Interviewer: The target is an acyl carrier protein from Pedobacter, and the starting binder is an antibody Fv.
Target sequence: MNINQSEVLQIIATALECEPASLNLDSALGQHYNWDSFGHLSIMVALENKYNIEISEENIVKLQSVNDILNFISSQ
Starting heavy and light chains: VH: QVQLQQSGDDLVKPGASVKLSCKASGYTRDWKFLDWIKQRPGQGLEWIGRILPKKNYAYYNEIFKGKATLTVDISSSTAYIQLSSLSSEDSAVYFCARLASMPGDKSYWGQGTSVTVSS VL: DIQMTQSPASLSASVGETVTITCRTSGDLLSELAWYQQKQGKSPQLLVYNSNKLADGVPSRFSGSGSVTQYTLKISSLQPEDFGNYYCQHLGILPVTFGGGTKVEIK

This is the structural model for those sequences.
Amino acid sequence: MNINQSEVLQIIATALECEPASLNLDSALGQHYNWDSFGHLSIMVALENKYNIEISEENIVKLQSVNDILNFISSQ
Amino acid sequence: QVQLQQSGDDLVKPGASVKLSCKASGYTRDWKFLDWIKQRPGQGLEWIGRILPKKNYAYYNEIFKGKATLTVDISSSTAYIQLSSLSSEDSAVYFCARLASMPGDKSYWGQGTSVTVSS
Amino acid sequence: DIQMTQSPASLSASVGETVTITCRTSGDLLSELAWYQQKQGKSPQLLVYNSNKLADGVPSRFSGSGSVTQYTLKISSLQPEDFGNYYCQHLGILPVTFGGGTKVEIK
């Protein structure tokens, strides 16, 4: 599946309530101003809604950065 | 400053359900999440789960799935935990808390509600 | 989830002594570790957040240190009011976990 990086960044930015321009591929849990454990769960909810990605302990741990999320979605 | 006021203690029978409340005041405009924690007598702390009021979503510790249900009434700033099919293992103090979620964040705890399951 | 191993499980010390409680973790907490004091019949009270920051109103005899997978709470010049239970807790990633607790008894 071809992935639209700007679409994924917009979903993450909306979940974190931040500007898309504040995010890059290395943005991650604990390493971005609004990306705390609350923000992370908000992202997981948004990914489940858009891409049907299960919210699980495994995925919460595995999907900790923008790059992790992009790689995961592209492998589906 | 966030304040969390919990409902009064309960004595309940095995097999019943109970619903406990936690009313938040203070910084309720940005009420992002609330956690529930269980403490059995003389024992440590167990995290039950987290509710995200604005997302209407709750994430549970696996061992509490089927036992606990977290809900919220945003208009009254009140969170609830419902405990089902009560047994003696459910006798505990239940805390609601706004736990720290990132560096520099702080935690706020309710006073706790004691649930006693009697035979 | 992240395992939190707290030691010792209990200790007994005299007023004026310095005691140390250790929390070891199975993964990097990114310094998102807190320490709590819990008196009998009360809710936990925050002592330290962000591994080494004292919460408001906490006496300076309490200090936190450590990083990555090992964290320490130090109580210098132990006072009678310091008896109780102490817990470490992380919040960096869900599920939240707590250390098993340390009971501090004053002689």
């Amino acid at each position: 599946m071809n992935i639209n990086q700007s679409e994924v960044l917009q979903i993450i930015a909306t979940a974190l309530e931040c500007e898309p321009a504040s995010l890059n591929l290395d943005s991650a849990l604990g390493q971005h101003y609004n990306w705390d454990s609350f923000g992370h769960l908000s992202i997981m909810v948004a990914l489940e809604n858009k891409y049907n990605i299960e919210i699980s302990e495994e995925n919460i741990v595995k999907l900790q950065s923008v790059n992790d999320i992009l790689n995961f979605i592209s492998s589906q | 400053q966030v304040q969390l006021q919990q409902s009064g203690d309960d004595l309940v029978k095995p097999g019943a359900s109970v619903k406990l409340s936690c009313k938040a005041s203070g910084y309720t405009r940005d009420w992002k999440f609330l956690d529930w924690i269980k403490q059995r007598p003389g024992q440590g702390l167990e995290w039950i789960g987290r509710i995200l009021p604005k997302k209407n979503y709750a994430y549970y510790n696996e061992i509490f799935k089927g036992k606990a249900t977290l809900t919220v009434d945003i208009s009254s700033s009140t969170a609830y935990i419902q405990l089902s099919s009560l047994s003696s293992e459910d006798s505990a103090v239940y805390f609601c808390a706004r736990l720290a979620s990132m560096p520099g964040d702080k935690s706020y705890w309710g006073q706790g509600t004691s649930v006693t399951v009697s035979s | 989830d992240i395992q939190m191993t707290q030691s010792p499980a209990s200790l007994s010390a005299s007023v004026g002594e310095t005691v140390t409680i250790t929390c070891r973790t199975s993964g990097d907490l990114l310094s998102e570790l807190a320490w709590y004091q819990q008196k009998q019949g009360k809710s936990p009270q925050l002592l330290v957040y962000n591994s080494n920051k004292l919460a408001d109103g906490v006496p300076s005899r309490f200090s936190g240190s450590g990083s990555v997978t090992q964290y320490t709470l130090k109580i210098s010049s132990l006072q009678p009011e310091d008896f109780g239970n102490y817990y470490c807790q992380h919040l960096g990633i869900l599920p939240v976990t707590f250390g098993g607790g340390t009971k501090v008894e004053i002689k």
Every structure and every rise or fall in binding discussed here is computed by a model; none has been measured in a laboratory. Round one pairs two edits in CDR-H3: heavy Leu99 to Phe and heavy Pro103 to Arg. What do the old residues touch?

Designer: Neither has a steady contact with the target. (Numbering runs straight along each chain.) The modelled interaction gets much stronger, so both edits are carried into the template. Phe99 now packs against the target's Phe38, and Arg103 hydrogen-bonds to the backbone of its Asn34. The whole pose shifts too, with heavy Phe33 and Arg50 both reaching Leu41. An aromatic ring suits a greasy patch and arginine suits a polar loop, but the round can't say which edit matters more.

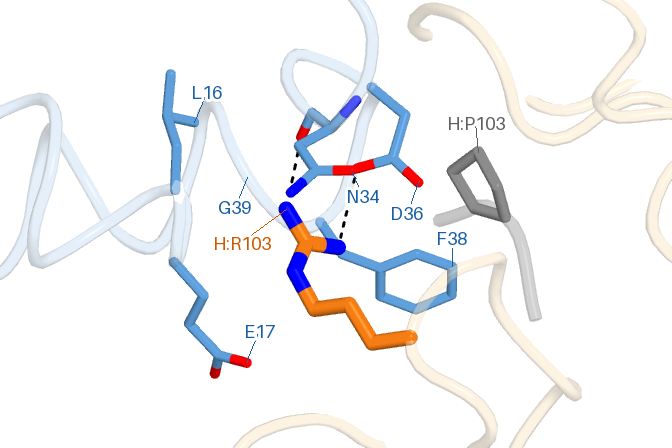
Heavy Pro103 to Arg, with the old side chain in gray, the new one in orange and target residues including Glu17, Asn34 and Asp36 in blue. Dashes in these pictures mark polar contacts in a single prediction; some don't hold up in repeat predictions, and the text doesn't count them.

Interviewer: Round two has three edits: heavy Lys55 to Asn and heavy Tyr59 to Phe, both in CDR-H2, and light Ile93 to Val in CDR-L3. What is at stake?

Designer: Lys55 forms a salt bridge with the target's Glu48, hydrogen-bonds to Asn49 and packs on Val45 and Ile55. Tyr59 lies on Glu57 and Ile60, and light Ile93 on Leu29. With all three changed, the design is far less likely to bind, by the model, and the template stays as it was. Asn55 keeps only a hydrogen bond to Glu48, while Phe59 adds Leu41 and Val93 still meets Leu29. The missing positive charge beside Glu48 is a plausible cause, though the edits aren't separated.

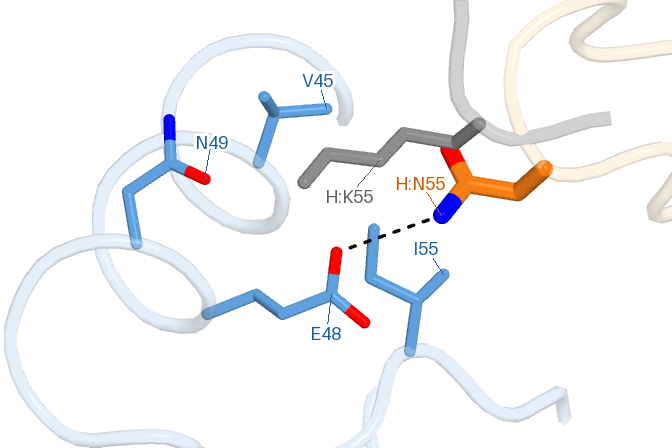
Heavy Lys55 to Asn, near the target's Val45, Glu48, Asn49 and Ile55.

Interviewer: Round three tries light Ile93 to Val again, now with two CDR-H3 edits, heavy Met102 to Pro and heavy Gly104 to Tyr. What do those positions do beforehand?

Designer: Met102 packs on the target's Asn34 and Asp36, Gly104 touches nothing steadily, and light Ile93 rests on Leu29. This combination ranks higher, and all three edits join the template. The contacts don't really show why. Pro102 only grazes Asn34 and Asp36, Tyr104 has no steady partner, and Val93 holds on to Leu29. Around them, the light chain's CDR-L1 trades some contacts for others at Gly30 and Gln31. The gain belongs to the set, not to any one edit.

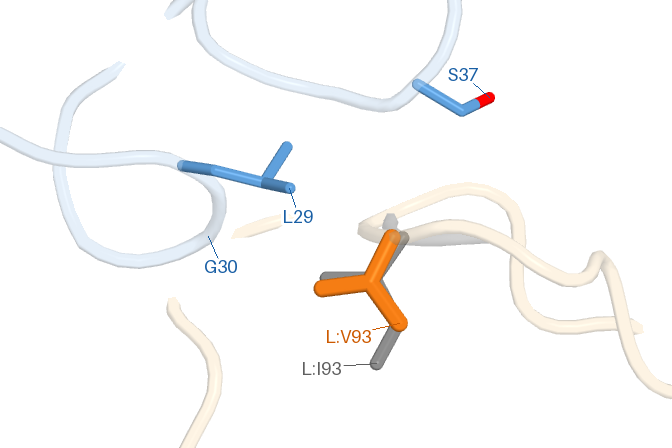
Light Ile93 to Val, near the target's Leu29, Gly30 and Ser37.

Interviewer: Round four is a single edit in CDR-L3, light Leu94 to Phe. What does the leucine have?

Designer: It packs on the target's Ser37 and Leu41. Predicted affinity rises with phenylalanine, and the edit enters the template. Phe94 meets the same two residues, while a few CDR-L1 contacts with Gly30 and Gln31 drop out. Since nothing else changes, the credit is its own. A likely reason is that the larger aromatic ring covers more of the greasy surface at Leu41.

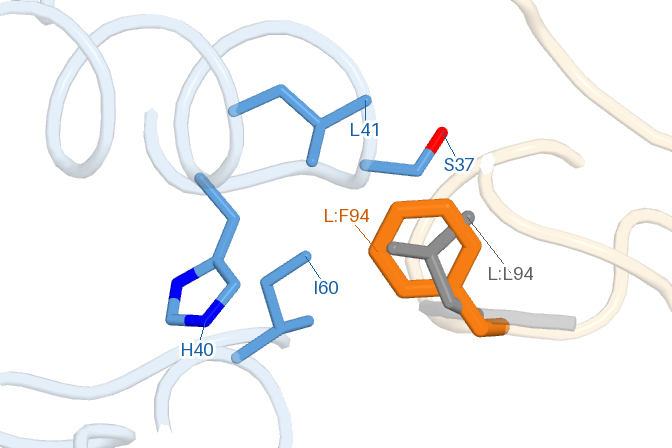
Light Leu94 to Phe, near the target's Ser37, His40, Leu41 and Ile60.

Interviewer: Round five is also a single edit, heavy Arg50 to Phe in CDR-H2. If aromatics do well here, does this one?

Designer: Arg50 does two jobs: it hydrogen-bonds to the target's Ser37, side chain and backbone alike, and it packs on Phe38 and Leu41. Replacing it is predicted to diminish binding sharply, so the template keeps arginine. Phe50 touches only Leu41. Phenylalanine has no polar group in its side chain to replace the hydrogen bonds at Ser37, which probably explains much of the loss.

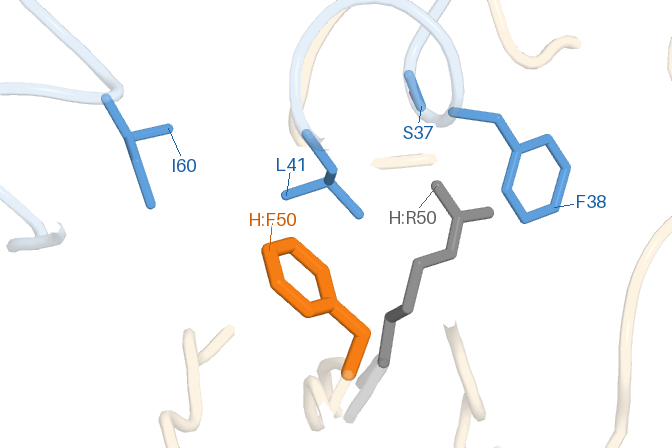
Heavy Arg50 to Phe, near the target's Ser37, Phe38, Leu41 and Ile60.

Interviewer: Round six combines heavy Phe33 to His in CDR-H1 with heavy Ala100 to Met in CDR-H3. What do the originals contribute?

Designer: Phe33 packs on the target's Phe38 and Leu41; Ala100 just brushes Phe38. The pair ranks far lower, and the template is unchanged. The model settles on no reliable placement for this variant, so there are no new contacts to read. Histidine is more polar than phenylalanine and may suit two greasy neighbours less well, but methionine could share the blame.

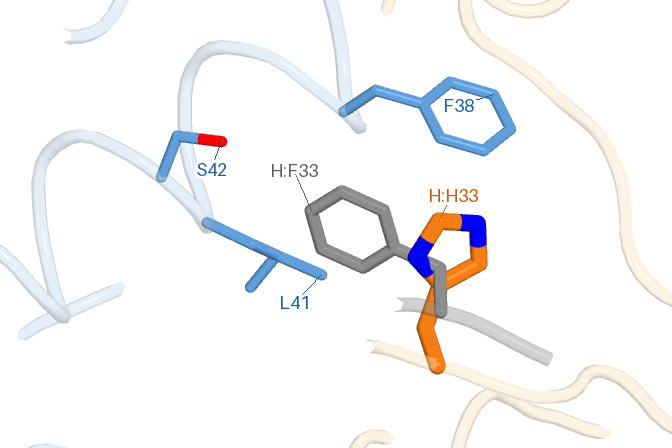
Heavy Phe33 to His, near the target's Phe38, Leu41 and Ser42.

Interviewer: Round seven changes only the light chain: Glu32 to Arg in CDR-L1, and Phe94 back to Leu. Glu32 looks like an odd fit, doesn't it?

Designer: It does pack on the target's Asp36 while carrying the same negative charge, and Phe94 covers Ser37 and Leu41. Even so, the modelled interaction gets much weaker, and neither edit is kept. Arg32 hydrogen-bonds to the backbone of His32 and Tyr33 and packs on Tyr33 and Asp36, while Leu94 keeps its old partners. Heavy Arg103, meanwhile, loses a hydrogen bond to the backbone of Ala15. Going back to the smaller leucine probably costs something, as round four suggests; the contacts don't explain so large a drop.

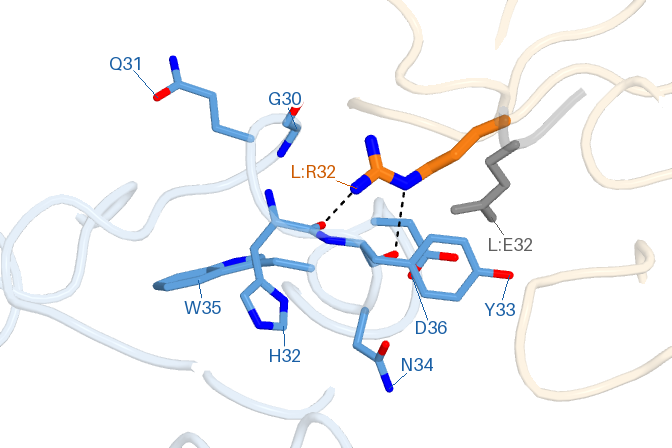
Light Glu32 to Arg, near the target's loop from Gly30 to Asp36.

Interviewer: Round eight makes two milder swaps, heavy Phe33 to Tyr and heavy Arg50 to Gln. What might they disturb?

Designer: Phe33 and Arg50 both pack on the target's Phe38 and Leu41, and Arg50 adds its hydrogen bonds to Ser37. The double edit is much less likely to bind, by the model, and the template stands. Tyr33 and Gln50 each retain Phe38 but lose Leu41, and Gln50 makes no hydrogen bond to Ser37. Glutamine is polar but shorter and uncharged, so it seems a poor stand-in for arginine. How much the tyrosine matters is unclear.

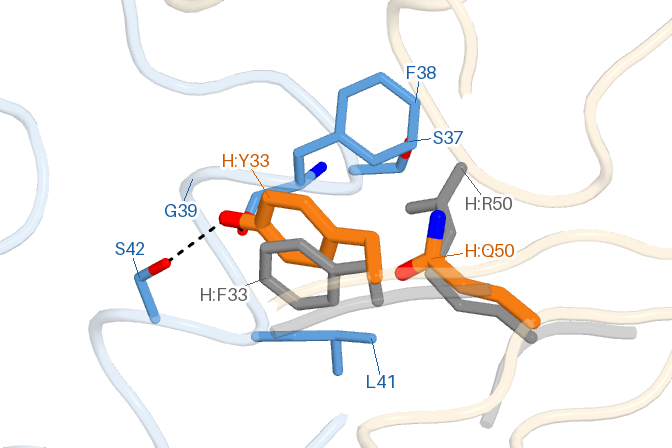
Heavy Arg50 to Gln and heavy Phe33 to Tyr, near the target's Ser37, Phe38, Gly39, Leu41 and Ser42.

Interviewer: Round nine has three heavy-chain edits: Phe33 to Leu, Ala100 to Val and Arg103 to Glu. What does Arg103 do by now?

Designer: It forms a salt bridge with the target's Asp36, hydrogen-bonds to the backbone of Ala15 and packs on Glu17. Phe33 covers Phe38 and Leu41, and Ala100 lightly touches Phe38. Predicted affinity falls steeply, and nothing is carried forward. No dependable pose emerges, so the new contacts are unknown. Glutamate would put a negative charge near two acidic residues, a likely source of repulsion, although the other edits may contribute.

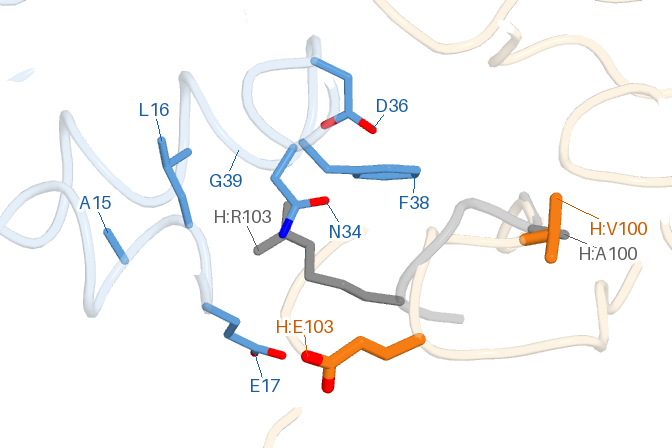
Heavy Arg103 to Glu and heavy Ala100 to Val, laid onto the earlier pose near the target's Ala15, Glu17, Asn34, Asp36 and Phe38.

Interviewer: Round ten is one edit, light Val96 to Tyr in CDR-L3. Does a residue there matter much?

Designer: Val96 makes only slight contact with the target's Ser37. Yet the tyrosine alone is predicted to weaken binding greatly, and valine stays in the template. The model gives no trustworthy pose, so the contacts can't show why. Tyrosine is much bulkier, and crowding is a reasonable guess.

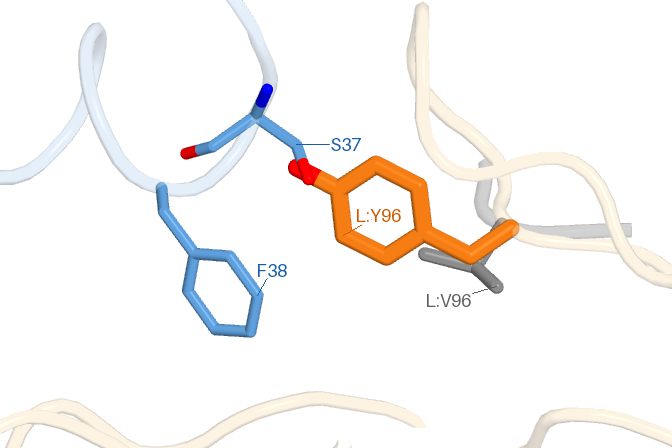
Light Val96 to Tyr, laid onto the earlier pose near the target's Ser37 and Phe38.

Interviewer: Round eleven is light Gly92 to Thr, also alone and also in CDR-L3. What is the glycine near?

Designer: It lies lightly against the target's Leu29, Gly30, Trp35, Asp36 and Ser37. Binding is predicted to stay about level, so the template keeps glycine. Thr92 packs on Gly30 and pairs backbone to backbone with Ser37. Those additions look favourable, but they bring no clear predicted benefit, and the contacts don't say why.

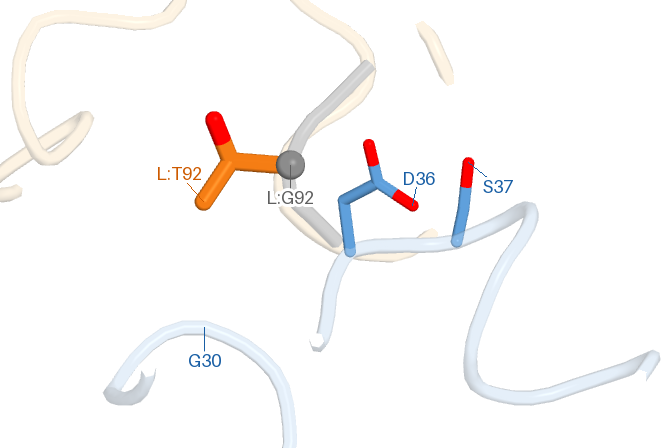
Light Gly92 to Thr, near the target's Gly30, Asp36 and Ser37.

Interviewer: Round twelve joins heavy Phe33 to Leu with light Glu32 to Ile. Could removing the acid help?

Designer: Glu32 packs on the target's Asp36 despite the matching charge, and Phe33 spans Phe38 and Leu41. Together the edits rank far lower, and the template remains. Ile32 still packs on Asp36, now without the like charge, but Leu33 reaches only Phe38. Leucine is smaller and lacks an aromatic ring, which may leave this patch less well covered. The two effects aren't isolated.

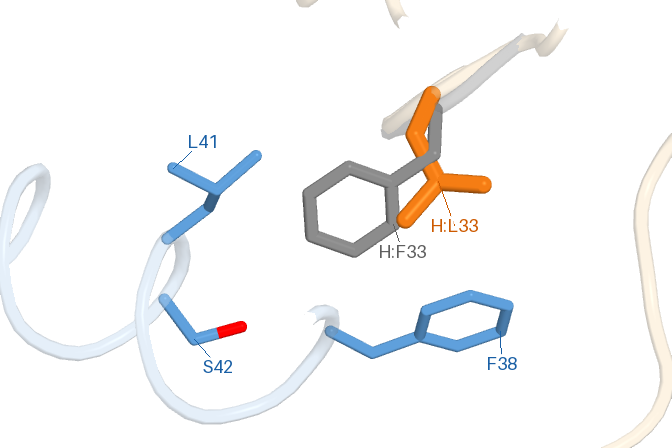
Heavy Phe33 to Leu, near the target's Phe38, Leu41 and Ser42.

Interviewer: Round thirteen changes heavy Arg103 to Pro, heavy Tyr104 to Gln and light Leu91 to Asp. What do the three originals hold?

Designer: Arg103 has its salt bridge with the target's Asp36 and its contacts at Ala15 and Glu17. Tyr104 now packs on Phe38. Light Leu91 packs on Asp36 and Phe38, and its backbone hydrogen-bonds with Ser37. The modelled interaction gets weaker, and the template doesn't change. Pro103 keeps only Glu17, Gln104 has no steady contact, and Asp91 retains the Ser37 bonds and Phe38. Losing a positive charge and adding a negative one near Asp36 both look unfavourable, though the shares are unknown.

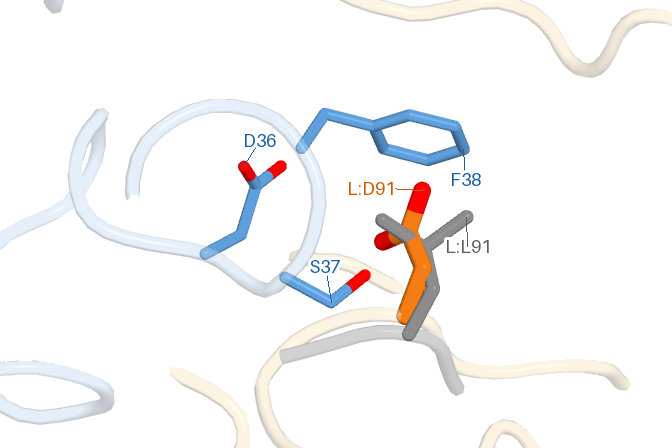
Light Leu91 to Asp, near the target's Asp36, Ser37 and Phe38.

Interviewer: Round fourteen visits two of those positions again: heavy Arg103 to Tyr and light Leu91 to Tyr, plus heavy Ser101 to Asp. What is the starting point?

Designer: Arg103 and Leu91 have the contacts just described, and Ser101 packs on the target's Phe38. This trio is predicted to diminish binding severely, so all three edits are dropped. The pose shifts: Asp101 barely meets Phe38, Tyr103 barely meets Asp36, and Tyr91 only skims Ser37. Heavy Tyr104 also loses Phe38. Tyrosine can't replace arginine's positive charge, one likely factor among several.

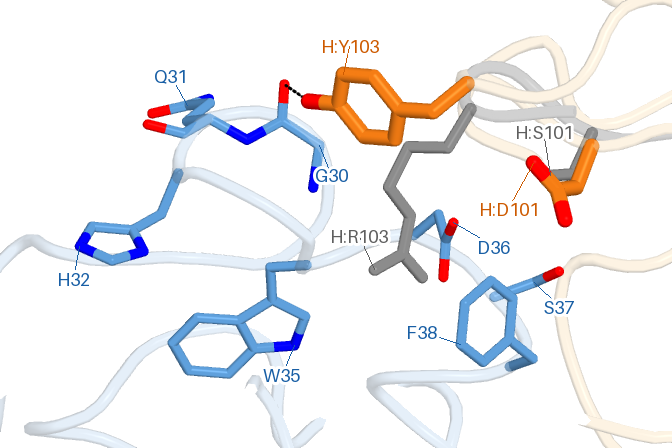
Heavy Arg103 to Tyr and heavy Ser101 to Asp, near the target's Gln31, Trp35, Asp36 and Phe38.

Interviewer: Round fifteen edits two phenylalanines, heavy Phe33 to Asn and light Phe94 to His. Both touch Leu41, don't they?

Designer: Yes. Heavy Phe33 also covers the target's Phe38, and light Phe94 also covers Ser37. The double edit ranks far lower, and both phenylalanines stay. The model offers no firm pose to inspect. Both replacements are more polar, which probably suits this greasy surface poorly, but the round can't divide the loss between them.

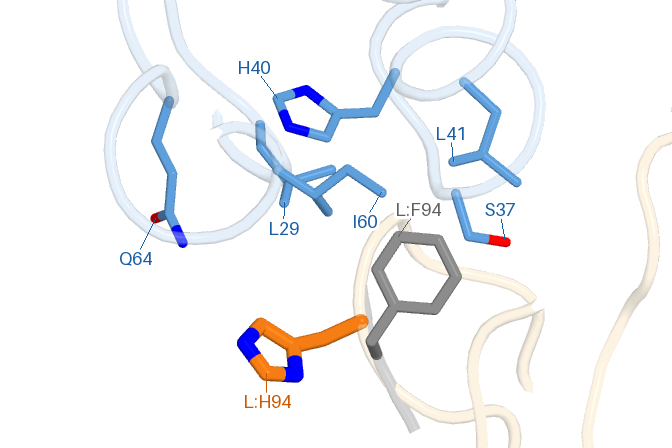
Light Phe94 to His, laid onto the earlier pose near the target's Leu29, Ser37, Leu41 and Ile60.

Interviewer: Round sixteen has three light-chain edits: Leu30 to Tyr in CDR-L1, then Leu91 to Ile and Phe94 to Leu in CDR-L3. What do the old residues touch?

Designer: Leu30 packs on the target's Gln31, His32 and Tyr33. Leu91 and Phe94 have their usual contacts, at Asp36, Ser37 and Phe38 for the first and Ser37 and Leu41 for the second. Predicted affinity falls, and the template is kept. Tyr30 swaps His32 and Tyr33 for Gly30, while Ile91 and Leu94 keep the old partners. The smaller, non-aromatic Leu94 fits the loss, given round four, but the other two edits could add to it.

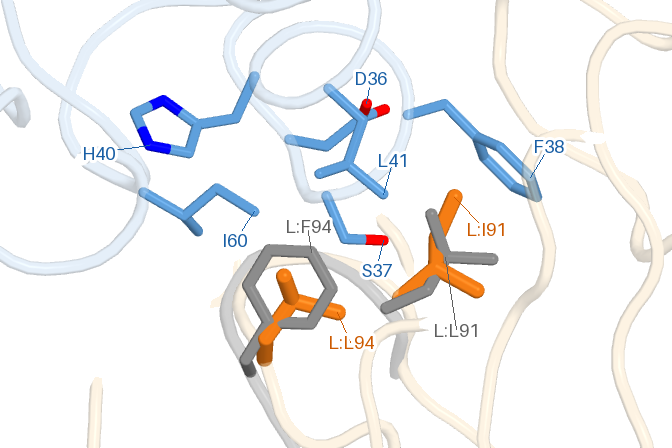
Light Leu91 to Ile and light Phe94 to Leu, near the target's Asp36, Ser37, Phe38, Leu41 and Ile60.

Interviewer: Which design is best overall, then?

Designer: The template from round four, predicted to bind far better than the start. It carries heavy Phe99, Pro102, Arg103 and Tyr104, and light Val93 and Phe94.
Best heavy and light chains: VH: QVQLQQSGDDLVKPGASVKLSCKASGYTRDWKFLDWIKQRPGQGLEWIGRILPKKNYAYYNEIFKGKATLTVDISSSTAYIQLSSLSSEDSAVYFCARFASPRYDKSYWGQGTSVTVSS VL: DIQMTQSPASLSASVGETVTITCRTSGDLLSELAWYQQKQGKSPQLLVYNSNKLADGVPSRFSGSGSVTQYTLKISSLQPEDFGNYYCQHLGVFPVTFGGGTKVEIK

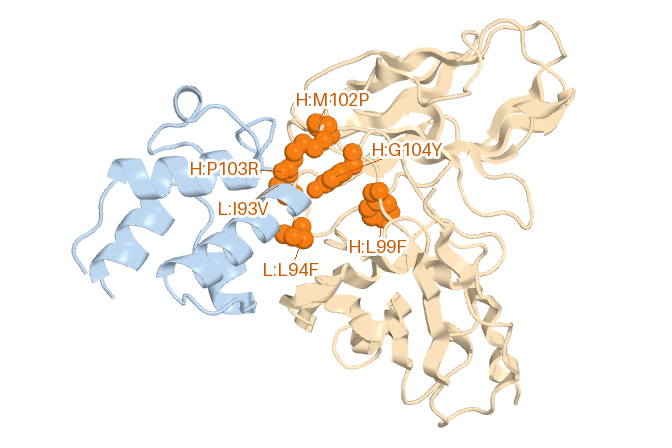
The whole complex, with the target in pale blue, the binder in pale orange and the side chains that differ from the start as orange spheres.

Interviewer: What does this target want from a binder?

Designer: The predictions favor greasy, largely aromatic cover over Phe38 and Leu41, with positive charge facing the acidic residues around them. The clearest evidence comes from single edits. Heavy 50 wants arginine, which both packs and hydrogen-bonds to Ser37; phenylalanine fails there, and glutamine does no better in a pair. Light 94 favors phenylalanine over leucine. Light 96 favors valine over bulky tyrosine, while light 92 seems to accept glycine or threonine.

Interviewer: And where edits came together?

Designer: There the advice is softer. Heavy 33 seems to want phenylalanine, since every round with histidine, tyrosine, leucine or asparagine ranks far lower, though always with a partner edit. Heavy 103 favors arginine near Asp36 and Glu17; glutamate, proline and tyrosine all appear in weaker rounds. Lysine at heavy 55 suits Glu48, and leucine at light 91 looks safer than aspartate or tyrosine. Light 32 is unsettled: its glutamate sits by Asp36, yet neither round replacing it helps. Overall, the predictions advise against adding negative charge near Asp36, trading the key phenylalanines for polar or smaller residues, or judging an edit by its contacts alone.